Scientist: The target is a thioesterase domain-containing protein from Corynebacterium.

Target sequence: MDTAKEHALLLELIARAAVAPLGEHDLAELNARNVGFDRTLGLRYTRVGADGVTCELDVTEAHLQPAGIVNGGVYAALAESAASLAGMVAAGAPVVGVTNSTDFIAATGSGTLRAVATPVQLGRRTQLWSVEVTRNGKLLSRTTLRTMPART

Starting minibinder sequence: MDLFERFENATTAEELRRLADELRDHPDVLAVMVAGVNSDGEFSDSPDDVIVVVVRRDDDGQVVTETR

All structures and binding changes here are computed by a model, not measured.

What happens with Glu42Gly and Val63Gln in the binder?

Colleague: Glu42, in a loop, grazes the target's His7, while Val63, on strand 3, has no steady contact. Predicted binding is improved, and this design becomes the template. Gly42 still grazes His7, and Gln63 brushes the target's Arg16 and Val19. Such faint contacts don't explain the gain or single out either change.

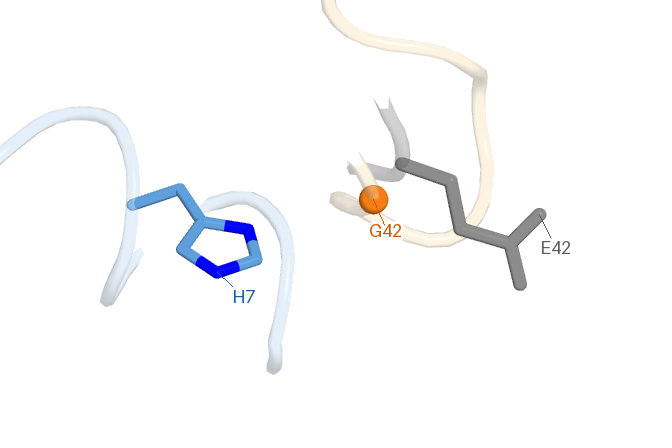
Glu42Gly near the target's His7, with the old side chain gray, the new one orange and target residues blue. Dashes in these pictures mark polar contacts in a single prediction; the discussion ignores those that don't recur across predictions.

Scientist: What about Ala31Gly with Met33Arg?

Colleague: Both lie on strand 1. Ala31 skims the target's Ala15, Ala18 and Val19, and Met33 rests against its Leu11, Ile14, Gly92 and Ala93. The design ranks far worse, with no reliable placement on the target. Burying a charge in that nonpolar patch could be costly, though glycine may also loosen the strand.

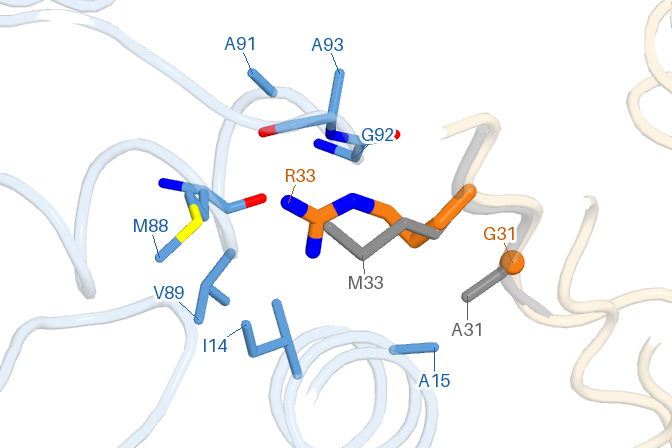
Met33Arg and Ala31Gly laid onto the earlier pose, with target residues including Ile14, Ala15, Met88 and Gly92.

Scientist: And Thr67Arg?

Colleague: Thr67, on strand 3, hydrogen-bonds to the target's Glu12. The change is predicted to be damaging, even though Arg67 forms a salt bridge with Glu12 and lies against both it and the target's Ala8. Perhaps pinning down a long, flexible side chain costs more than the charge pair returns.

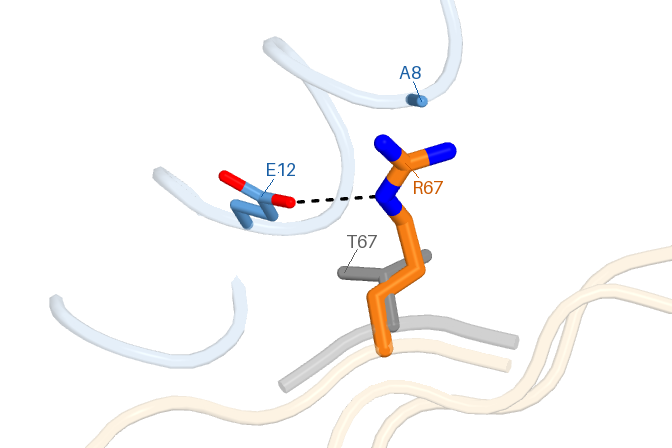
Thr67Arg beside the target's Ala8 and Glu12.

Scientist: How do Met33Ser and Val53Ile fare together?

Colleague: Met33 fills that nonpolar patch, and Val53, on strand 2, sits against the target's Leu11, Glu12 and Ala15. This design scores far below the template, and its binding mode is uncertain. Serine may leave a cavity, or isoleucine may crowd the target's helix.

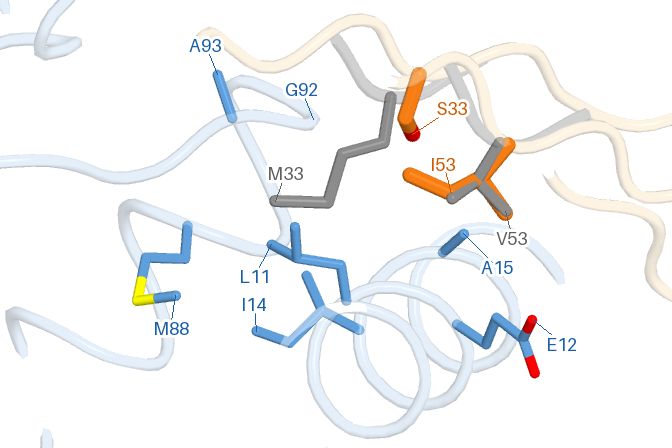
Met33Ser and Val53Ile with target residues including Leu11, Glu12, Ile14 and Ala15.

Scientist: What does Val55Trp do?

Colleague: Val55, also on strand 2, nestles against the target's Ala15, Arg16 and Val19. The design is expected to be a much weaker binder, and the model cannot place it confidently. Tryptophan's double ring is probably too large for the gap between sheet and helix.

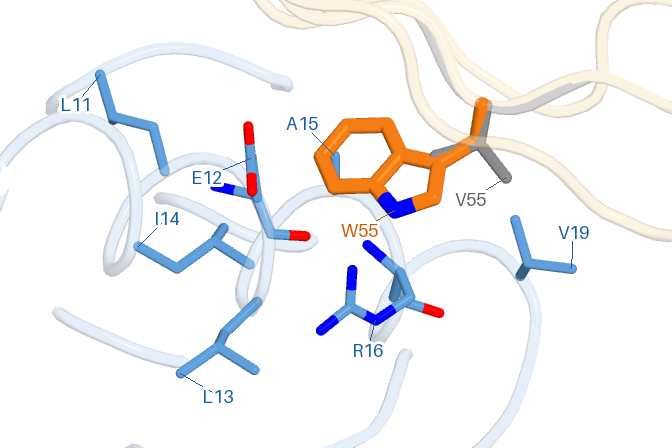
Val55Trp laid onto the earlier pose, with target residues including Ala15, Arg16 and Val19.

Scientist: Suppose we combine Ala31Ile and Gly42Phe?

Colleague: Ala31 lightly touches the target's Ala15, Ala18 and Val19, and Gly42 its His7. Predicted binding is reduced. Ile31 presses on Ala15, Phe42 finds no steady partner, and the binder's Val34 loses its backbone hydrogen bond to the target's Gly92. Extra bulk at 31 might lift the strand away, but phenylalanine could contribute too.

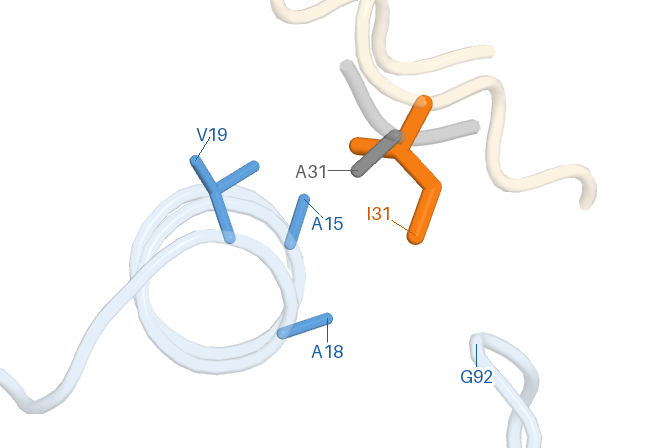
Ala31Ile with the target's Ala15, Ala18, Val19 and Gly92.

Scientist: What about Ala35Phe and Val53Pro?

Colleague: Ala35, on strand 1, fits against the target's Leu11 and Pro94, and Val53 against its Leu11, Glu12 and Ala15. The pair is predicted to be very damaging, leaving no trustworthy complex. Phenylalanine may overfill alanine's space, and proline, lacking a backbone NH, may disrupt the sheet. Either could suffice.

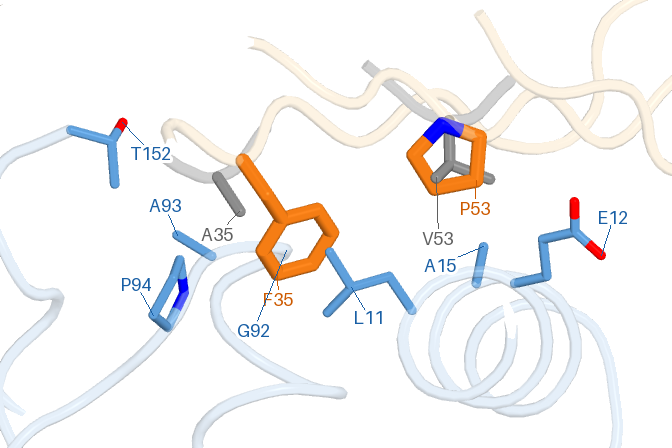
Ala35Phe and Val53Pro with target residues including Leu11, Glu12, Ala15 and Pro94.

Scientist: And Val34Asn with Val53Leu?

Colleague: Val34 bonds backbone to backbone with the target's Gly92, while Val53 meets the helix around the target's Leu11. The design ranks far worse, and its position on the target is unresolved. Asparagine and leucine both favor strands less than valine does, so either might unsettle the sheet. Every replacement of Val53 so far comes with another change, so its share is unknown.

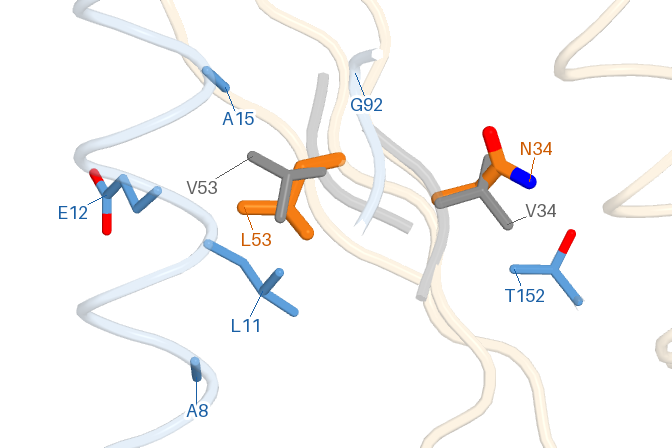
Val53Leu and Val34Asn with target residues including Leu11, Ala15, Gly92 and Thr152.

Scientist: How about Gly42His and Gln63Leu?

Colleague: Gly42 just reaches the target's His7, and Gln63 its Arg16 and Val19. Predicted binding is essentially unchanged, so the template stays. His42 has no steady contact and Leu63 only brushes Val19, suggesting that both positions are peripheral.

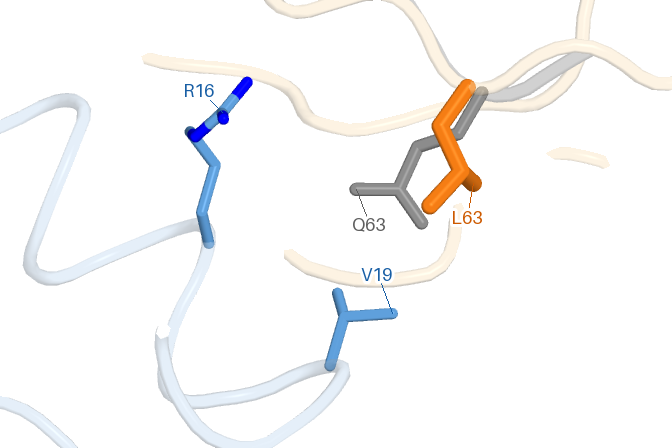
Gln63Leu near the target's Arg16 and Val19.

Scientist: What follows from Thr65Ala?

Colleague: In the template, Thr65 on strand 3 leans on the target's Glu12 and hydrogen-bonds to its Arg16. The design scores below the template. Ala65 still meets Glu12 but has no hydroxyl to offer Arg16, which plausibly accounts for the loss.

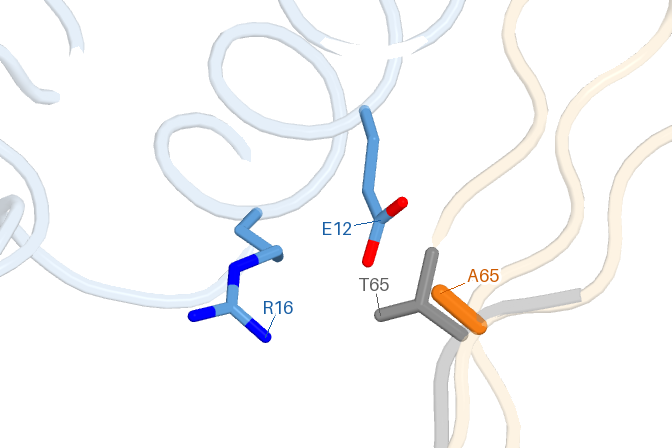
Thr65Ala beside the target's Glu12 and Arg16.

Scientist: And Leu30Ile with Ala31Asp?

Colleague: Leu30, on strand 1, rests on the target's Val19, and Ala31 skims its Ala15, Ala18 and Val19. Predicted binding is sharply reduced, with no dependable docking. Aspartate would bring a charge to a nonpolar surface, although isoleucine's different branching might also spoil the fit.

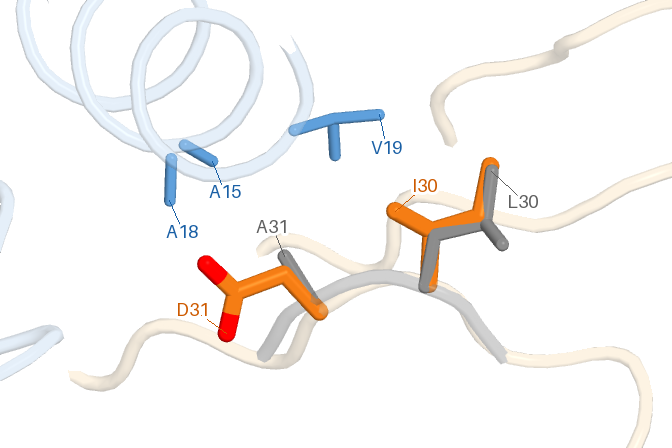
Ala31Asp and Leu30Ile laid onto the earlier pose, with the target's Ala15, Ala18 and Val19.

Scientist: What do Val32Pro and Asp40Thr do?

Colleague: Val32, on strand 1, grazes the target's Gly92, and Asp40, in a loop, its Thr3 and Ala4. The pair is predicted to be tolerated, ranking about level with the template, which is retained. Pro32 and Thr40 keep faint contact with Gly92 and Thr3, respectively. The binder's Phe43 gains contact with the target's His7 and Leu11, without evident benefit.

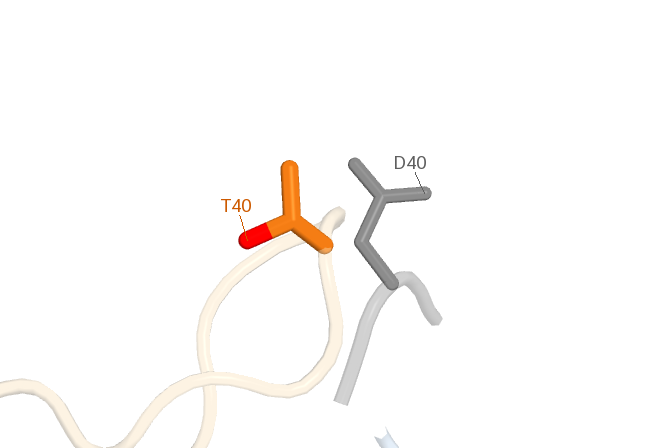
Asp40Thr, with no target residue close enough to be drawn.

Scientist: What about Gln63Met and Thr65Glu?

Colleague: Gln63 brushes the target's Arg16 and Val19, while Thr65 touches its Glu12 and bonds to Arg16. This design is expected to be a far weaker binder, and no convincing complex emerges. Glu65 may repel the target's Glu12. That seems the likelier cause, since position 63 accepts leucine in another pair, but the changes aren't separated.

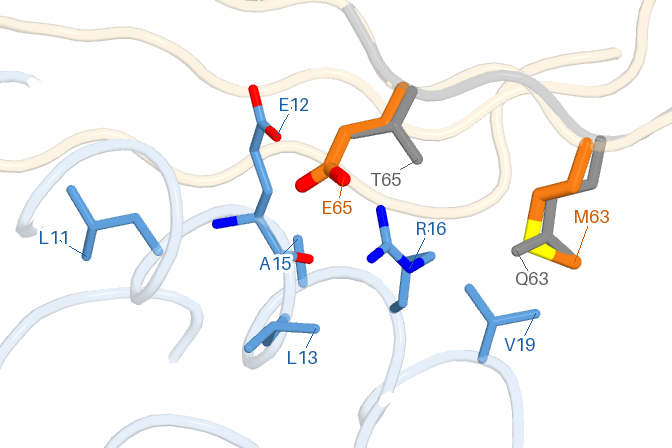
Thr65Glu and Gln63Met laid onto the earlier pose, with target residues including Glu12, Arg16 and Val19.

Scientist: And Gly36Leu?

Colleague: Gly36, on strand 1, makes only glancing contact with the target's Thr152. The change is predicted to be advantageous, and this becomes the template. Leu36 settles against Thr152, and the binder's Val37 gains contact with the target's His7. Leucine probably fills vacant space and may also steady the strand.

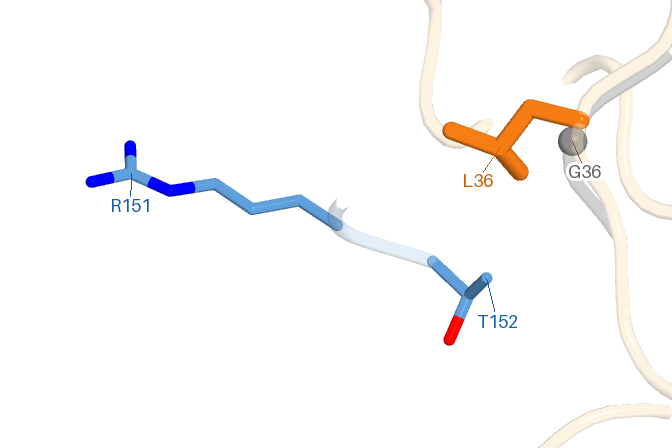
Gly36Leu beside the target's Arg151 and Thr152.

Scientist: How does Ala31Gly fare on its own?

Colleague: Ala31 offers only a methyl group to the target's Ala15, Ala18 and Val19. The design ranks worse. Gly31 has no steady contact, and the binder's Ala35 loses the target's Leu11, although the binder's Phe43 picks up the target's Val95 and Val96. The methyl may help seat the strand. Together with the paired isoleucine and aspartate results, this hints at a need for something small and nonpolar.

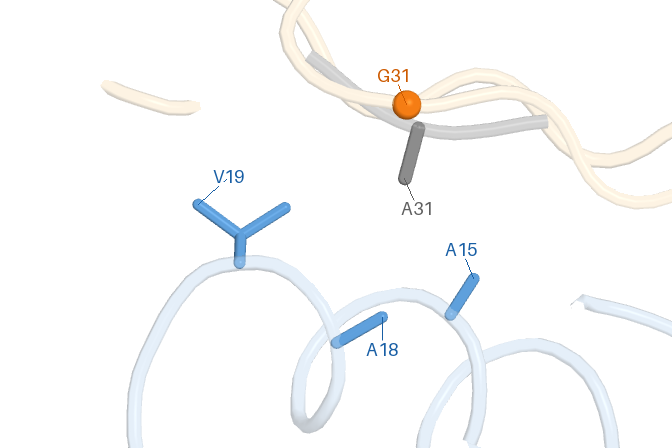
Ala31Gly near the target's Ala15, Ala18 and Val19.

Scientist: What about Asp49Asn and Asp60Ser?

Colleague: Neither Asp49, on strand 2, nor Asp60, in a loop, steadily touches the target. The design scores above the template and replaces it. The new residues make no steady contact either. Elsewhere, the binder's Ile51 gains contact with the target's Ala8, and its Val37 loses the target's His7. Shedding two negative charges might help, but the contacts don't explain the result.

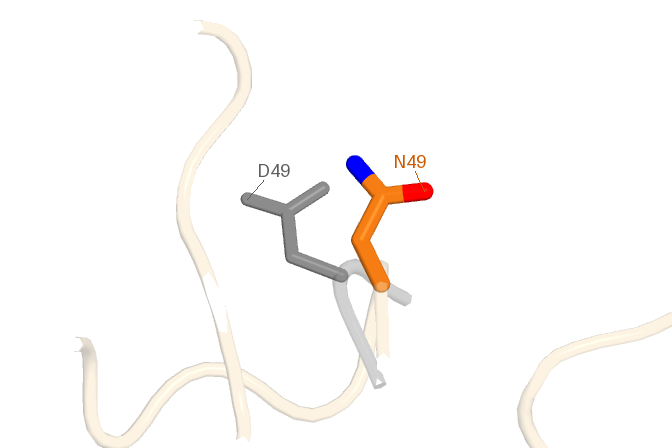
Asp49Asn, with no target residue close enough to be drawn.

Scientist: Which design is best overall?

Colleague: That one, carrying Glu42Gly, Val63Gln, Gly36Leu, Asp49Asn and Asp60Ser. It ranks far better than the start, with a confidently predicted interface.

Its sequence: MDLFERFENATTAEELRRLADELRDHPDVLAVMVALVNSDGGFSDSPDNVIVVVVRRDDSGQQVTETR

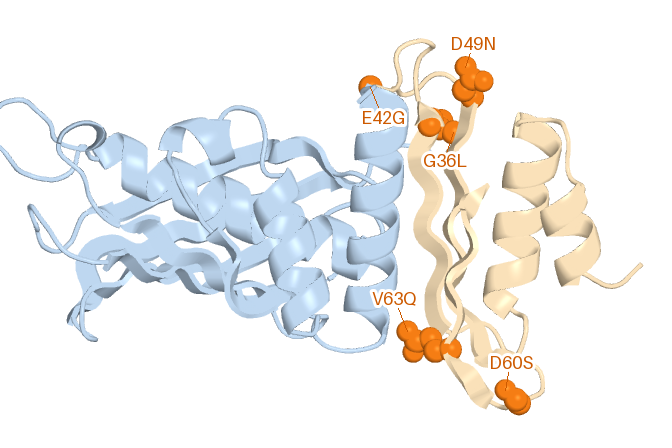
The whole final complex, with the target pale blue, the binder pale orange and side chains that differ from the start as orange spheres.

Scientist: So what does this target want from a binder?

Colleague: The predictions favor a snug, largely nonpolar sheet against the target's helix from His7 to Val19 and its loop from Gly92 to Pro94. On the binder, that means compact side chains at Ala31, Ala35, Val53 and Val55, and larger hydrophobic ones at Leu30, Met33, Phe43 and Ile51, with Leu36 against the target's Arg151 and Thr152. Several of these preferences rest on paired changes, and Phe43 and Ile51 on contacts alone.

They also favor threonines at binder positions 65 and 67, beside the target's Glu12. The modelled complex keeps hydrogen bonds from the binder's Val34 and Gly41 backbones to the target's Gly92 and His7, and from the binder's Arg17 to the target's Thr152 backbone. Binder positions 32, 40, 42 and 63 look more forgiving. The predictions argue against bulk at 55, glycine at 31 and arginine at 67, and less directly against charges at 31 or 33 and an acid at 65.